Side-chain changes in a minibinder against a Rhizobacter calcium-binding protein

The target was a calcium-binding protein from Rhizobacter sp. Root1221, or possibly one domain of it: MSGGDGNDSQLGGAGSDTLDGNAGNDTLDGGAGNDSLDGGAGNDTYVFGRGSGSDRIFSNDTTVGKLDVVQLGAGIVPADIQLLRASDSLFLTILGTADRLEVYGFFSSDVTSGYRIEQIRFADGTTWDLATIKARALDATDRDDSLT

The starting binder was a minibinder of 94 residues: EKKITADIDEFSHKGNHYTDFEPYLEGPILMFMRFDKNANLLDKVINNSLSKKVKKKFRKIAKKAVKKIKKTGNIKKVLKKAFKGFKKVIKKYQ

A model of the two together, with the target as the first chain:
């Protein structure tokens, strides 16, 4: 599904979907299933919550001054969320569920690339900014050097 | 009794193909491994929340699995078998 260059809302529904917001300030909700989301240029909102399944954000948004946001669903509080860095991506899981979101490439270029997401927002208005996201994800990681 | 599950998932991005292994325990990802199409291990991460003893056992199982994957090229089949080992460790020491 493609939203064009306006401010769009897209809902993928059940099944594994691919959503592309293109330009504009878009809201993307893959729904259930394992979805691929690309908000494109602009200030985009990616909806994620209980029942969302395993989603991936593949968005390299190089817009200067952008604000791309993950909006968490109702009833999710900070204690429900684990963040983890792996393979230069940010992983977000909801404790007690199988739901998992990958922000592909989030940590690329020391978190200065267009892959970054600027905020994670909770339904009650609590917001984690970029510094908070980085700190929580890095604290959780024990990287293993056995590759070498 | 806590349930441990693993996703073994494939995807492609910008011409690269990856296979991911993500065992998790009702939310927390316990470890992560990513392989390329040639069965090379690209990354391995173990969650800091696991005890030193569990992490050591996870590393041992992962090392054996990675060696067999490189020898055989059978990424998914080897990971499914290795998951049985990870699950036993969690049940014993969790």
């Amino acid at each position: 599904m493609s939203g064009g260059d306006g401010n769009d809302s897209q809902l993928g529904g059940a099944g594994s979907d691919t959503l592309d917001g293109n330009a504009g300030n878009d809201t993307l909700d893959g729904g259930a299933g394992n979805d691929s989301l690309d908000g494109g240029a602009g200030n985009d909102t990616y909806v994620f919550g209980r029942g969302s399944g395993s989603d991936r954000i593949f968005s390299n948004d190089t817009t200067v001054g952008k604000l791309d946001v993950v909006q968490l669903g109702a009833g999710i509080v900070p204690a429900d969320i684990q963040l983890l860095r792996a393979s230069d991506s940010l992983f977000l899981t909801i404790l007690g569920t199988a739901d998992r979101l990958e922000v592909y490439g989030f940590f690329s270029s020391d978190v200065t690339s267009g892959y970054r997401i600027e905020q994670i927002r909770f339904a009650d208005g609590t917001t984690w900014d970029l510094a908070t996201i980085k700190a929580r994800a890095l604290d959780a990681t024990d990287r293993d050097d056995s590759l070498t | 009794e806590k349930k441990i599950t693993a996703d073994i998932d494939e995807f492609s991005h910008k011409g690269n193909h990856y296979t991911d292994f993500e065992p998790y325990l009702e939310g927390p990802i316990l470890m992560f491994m990513r392989f390329d199409k040639n069965a090379n291990l690209l990354d391995k991460v173990i969650n800091n929340s696991l005890s030193k003893k569990v992490k050591k056992k996870f590393r041992k199982i992962a090392k054996k699995a990675v060696k067999k994957i490189k020898k055989t090229g059978n990424i998914k089949k080897v990971l499914k078998k290795a998951f049985k080992g990870f699950k036993k460790v969690i049940k014993k020491y969790q």

The site combined charged strand residues of the target (R56, R100, E102) with exposed nonpolar and aromatic ones (F58, L84, A86, F91, Y104), and extended along the C-terminal segment from D139 onward. The binder met it with four strands, nearby loops and one helix. All structures and outcomes described here were computed, and no affinity was measured. Each design was compared with the parent sequence, the best found up to that point.

The change E26I was computed to be strongly unfavorable. In a binder loop, E26 had rested against target G96 and shared a backbone hydrogen bond with it. Isoleucine, branched close to the backbone, may have suited this loop badly, but the variant could not be placed reliably on the target, so the cause remained uncertain.

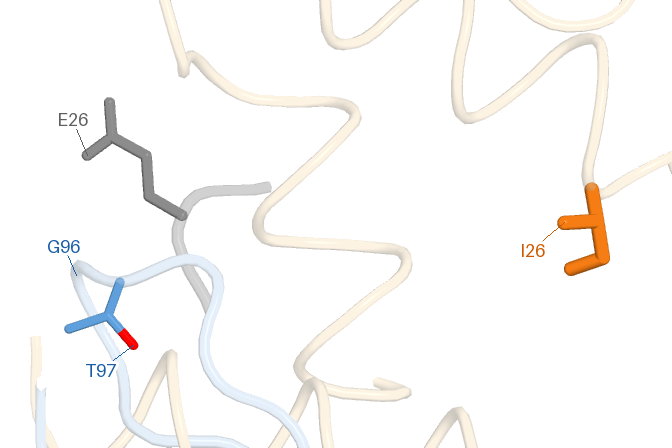
E26I laid onto the parent pose, with the old side chain in gray, the new one in orange and target G96 and T97 in blue. Here and below, any dashes link polar atoms that lie close in one sampled model; the text follows the consensus of the predictions, so the two can differ.

E22F, on the second binder strand, gave a better predicted binder and became the parent sequence. The glutamate had formed a salt bridge with target R100, whereas the phenylalanine lay against both F91 and R100. Binder D7 now paired with R100 instead. The ring probably helped by covering nonpolar surface while the arginine still had an acidic partner.

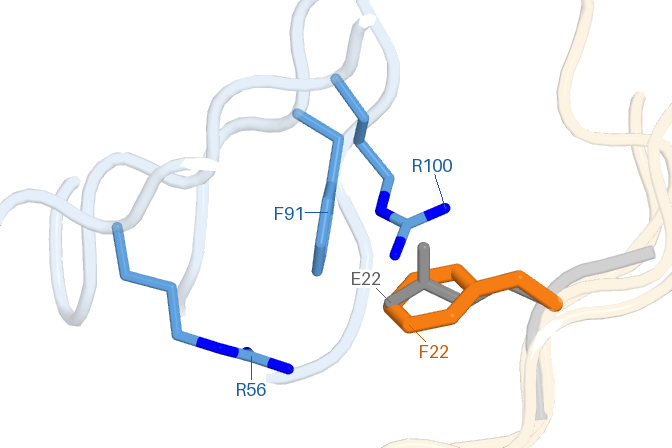
E22F beside target R56, F91 and R100.

I29L+F32Y was predicted to impair binding severely. In its binder loop, L29 still touched target Q82, L84 and T93 but lost the isoleucine's contacts with F91 and R100. On the third strand, Y32 retained target A86 and F91 but lost S87. These conservative replacements may have disturbed a closely fitted patch, although their separate effects were unknown.

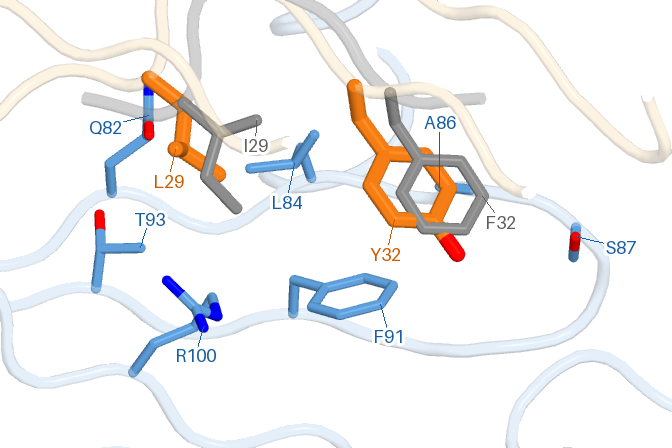
I29L+F32Y among target L84, A86, S87, F91, T93 and R100.

K44F, on the fourth binder strand, left predicted binding about the same and was not retained. The lysine's salt bridge with target D144 gave way to a backbone hydrogen bond with that residue and new packing against L147, which binder K63 also reached. The gains and the loss apparently balanced.

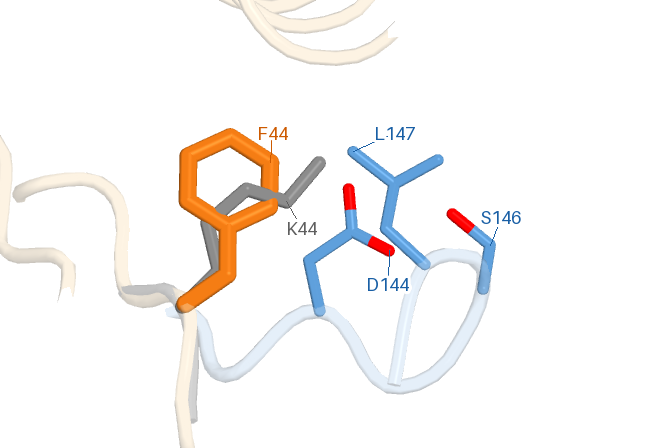
K44F near target D144, S146 and L147.

The design F11I+P28A was a far poorer predicted binder. On the first binder strand, F11 had lain against target R56, F58 and Y104, while loop residue P28 had touched target L95. No dependable model of the complex emerged. Removing the aromatic ring or loosening the loop could each have been responsible.

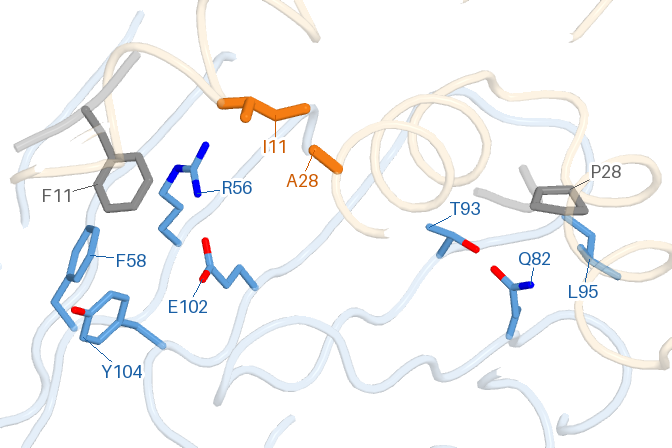
F11I+P28A laid onto the parent pose, with target R56, F58, L95 and Y104.

L41Q+I46V was computed to be roughly neutral, and the parent sequence stood. Binder loop residue L41 had touched target L147, whereas glutamine found no lasting partner, and the salt bridge from binder R59 to target D144 also disappeared. On the fourth strand, V46 preserved the main-chain hydrogen bond to target D142, an interaction that needs no particular side chain.

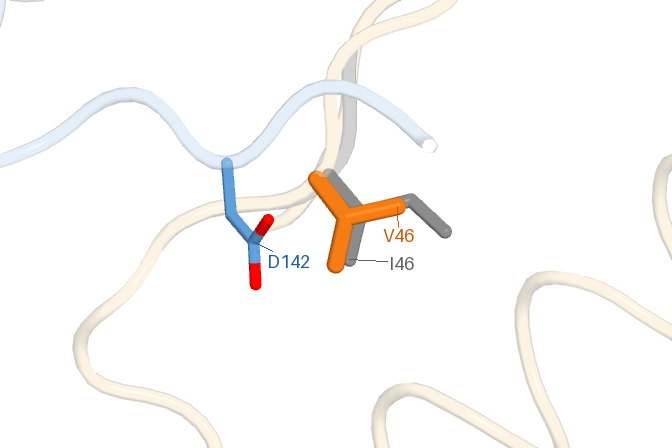
I46V beside target D142.

D9L+Y24K was computed to be highly unfavorable. On the first binder strand, D9 had formed salt bridges with target R56 and R100, which leucine only grazed. On the second strand, Y24 had touched target A98, while lysine brought a positive charge close to R100. Both changes plausibly weakened the electrostatic match to the arginines, but neither was tested alone.

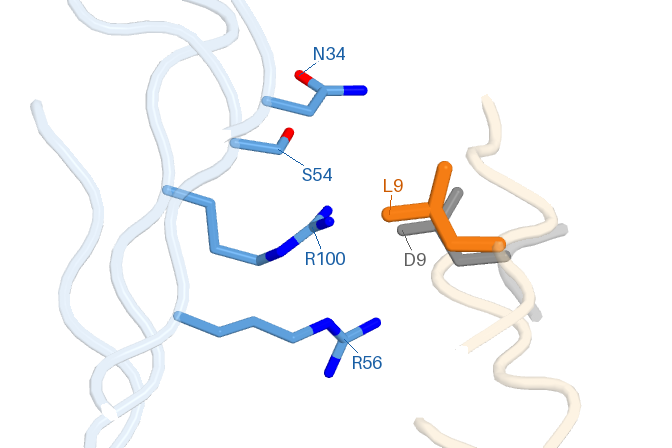
D9L with target N34, S54, R56 and R100.

The binder loop change P28R was predicted to improve binding and was carried forward. Arginine lay against target L95, as proline had. Nearby, binder Y24 exchanged its contact with A98 for a hydrogen bond to R100, while binder G27 and I29 lost contact with T97 and F91, respectively. The loop may have settled differently without proline, but these mixed shifts did not clearly explain the gain.

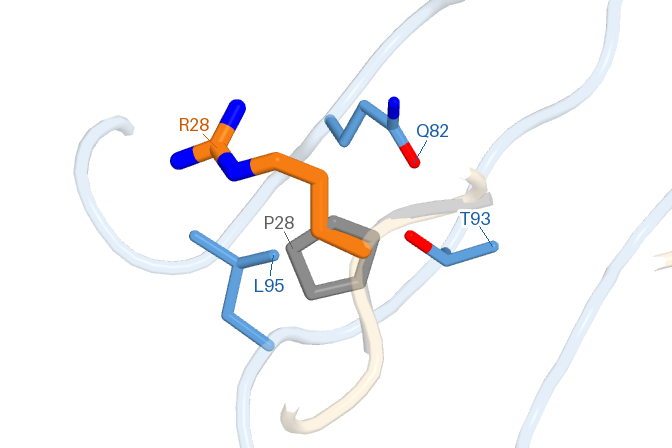
P28R near target Q82, T93 and L95.

N47S made little difference to predicted binding and was set aside. On the fourth binder strand, asparagine had only brushed target Q82 and A140, and serine was similarly peripheral, also grazing T141. Neither side chain appeared to contribute much.

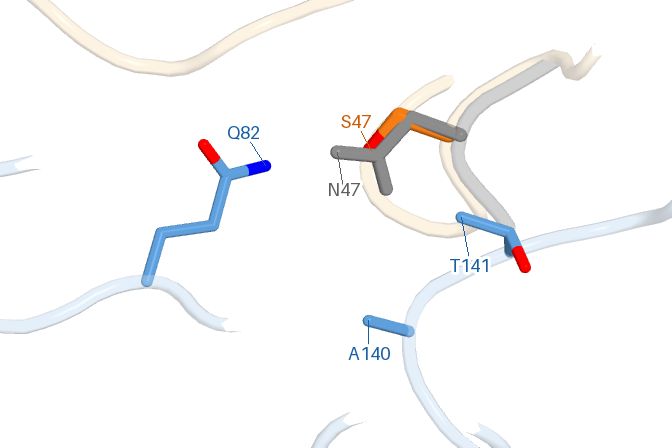
N47S with target Q82, A140 and T141.

K44F+I46Q, both on the fourth binder strand, produced a better predicted binder and became the parent sequence. Where K44 had made only glancing contact, F44 packed against target D144 and L147 and formed a backbone hydrogen bond with D144. Q46 kept the backbone bond to D142 and added a hydrogen bond to D144, which an isoleucine side chain cannot make. The earlier neutrality of K44F suggested a role for glutamine, but the parent sequence had since changed, so the gain could be assigned only to the pair.

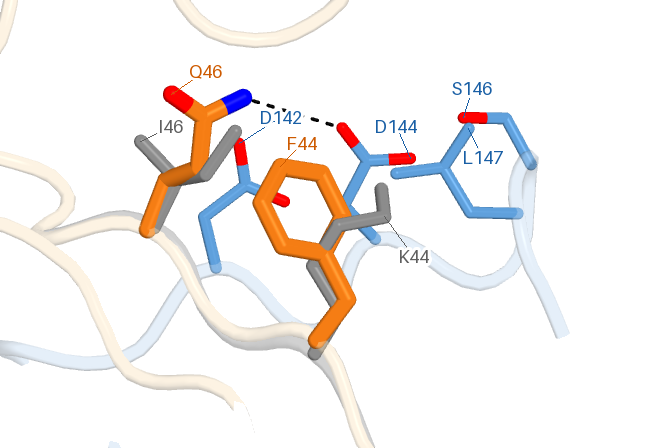
K44F+I46Q along target D142, D144, S146 and L147.

D43L, on the same strand, was predicted to impair binding greatly. Aspartate had accepted a hydrogen bond from the backbone of target S87, whereas leucine merely rested against that residue. Binder F44 also lost its backbone bond to D144, and binder F11 its contact with Y104. The aspartate therefore seemed to help position the wider interface.

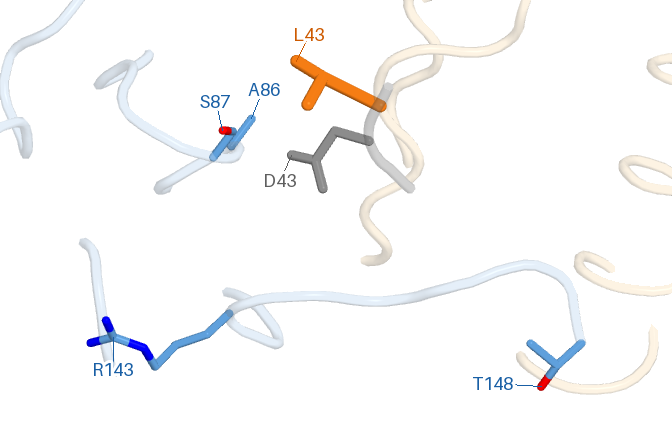
D43L among target A86, S87, R143 and T148.

R28L+V78T gave a much poorer predicted binder, for which no reliable arrangement on the target was found. Binder R28 had contacted target Q82 and L95, while V78, in the second binder helix, had no consistent target partner. Leucine might have altered the loop, or the more polar threonine might have unsettled the fold; the design could not distinguish these possibilities.

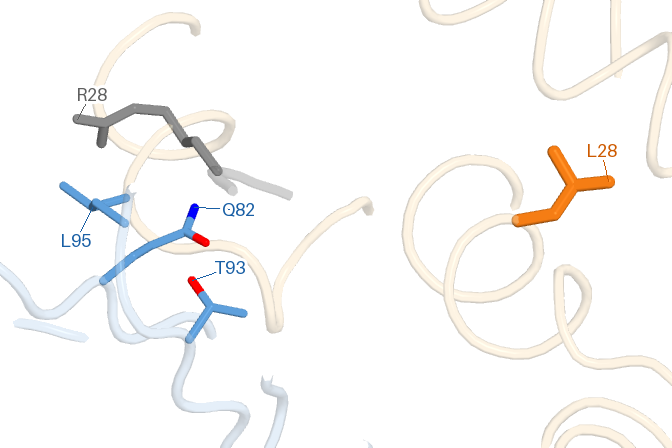
R28L laid onto the parent pose, with target Q82, T93 and L95.

D7V, on the first binder strand, was computed to be unfavorable. The salt bridge with target R100 was lost, and valine scarcely reached the arginine. New contacts of binder V45 and N48 with target T141 evidently did not compensate, consistent with R100 favoring an acidic partner at this position.

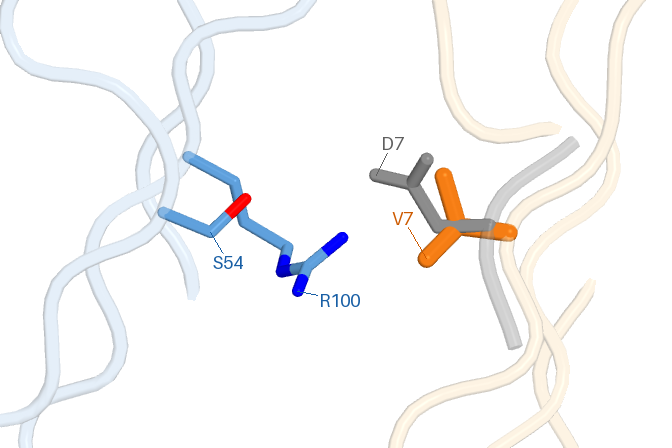
D7V near target S54 and R100.

With F44E, predicted binding was essentially unchanged, so the parent sequence kept F44. Glutamate gave up the contacts with target D144 but still touched L147, and formed hydrogen bonds with S146 and the L147 backbone. Binder R59 lost its salt bridge with D144. This fourth-strand position appeared able to trade one set of interactions for another.

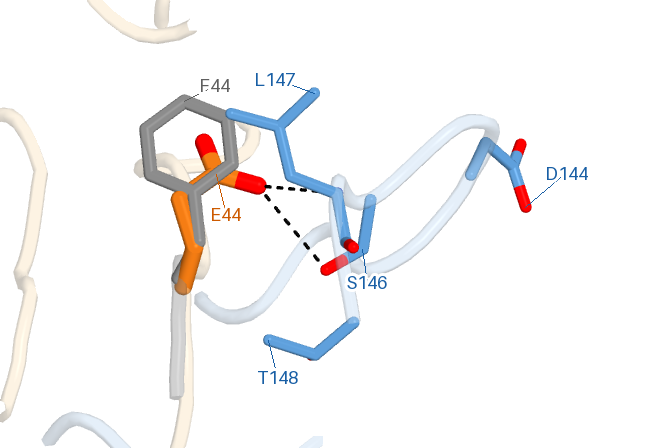
F44E beside target D144, S146, L147 and T148.

K63L, in the first binder helix, was computed to be about neutral and was not adopted. Both side chains lay against target L147, suggesting that the hydrocarbon portion of lysine already supplied what leucine could offer.

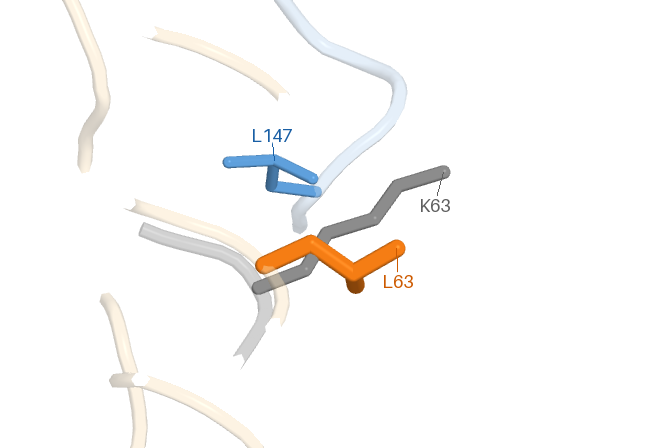
K63L next to target L147.

The best design overall carried E22F+P28R+K44F+I46Q. It was a far better predicted binder than the starting design, and its interface was modelled with confidence. Its sequence was: EKKITADIDEFSHKGNHYTDFFPYLEGRILMFMRFDKNANLLDFVQNNSLSKKVKKKFRKIAKKAVKKIKKTGNIKKVLKKAFKGFKKVIKKYQ

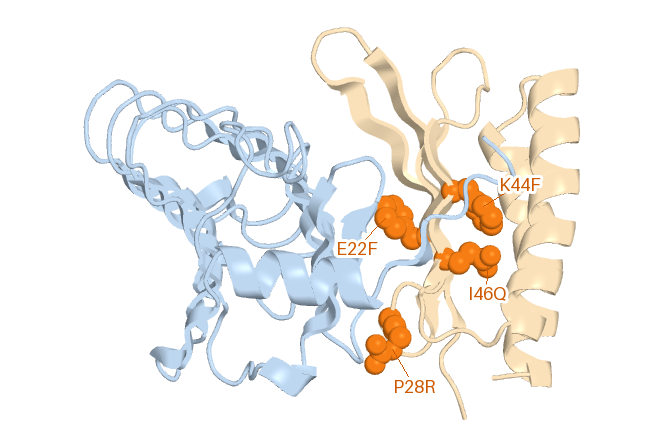
The whole final complex, with the target in pale blue, the binder in pale orange and the side chains that differ from the start as orange spheres.

Taken together, the predictions favored a binder that offered acidic side chains to target R56 and R100, through D7, D9 and D20, while covering the neighboring nonpolar surface. Binder F11 and H13 lay over target F58 and Y104, F22 and F32 met F91, and I29 fitted against L84 and T93. Single changes supported aspartate at binder position 7 and phenylalanine at 22, whereas the evidence for D9, F11, I29 and F32 came from paired changes, and that for H13 and D20 from modelled contacts alone. At position 28, arginine was preferred to proline.

Along the fourth binder strand, the predictions favored D43 as a hydrogen-bond acceptor for the target backbone at S87, together with backbone pairing to target D142 and D144, as seen with Q46 and F44. Binder positions 44, 47 and 63 tolerated the alternatives tried. The predictions argued against aliphatic replacements for binder D7, E26 or D43 and, less directly, against placing lysine near target R100 or reshaping the side chains at binder positions 29 and 32.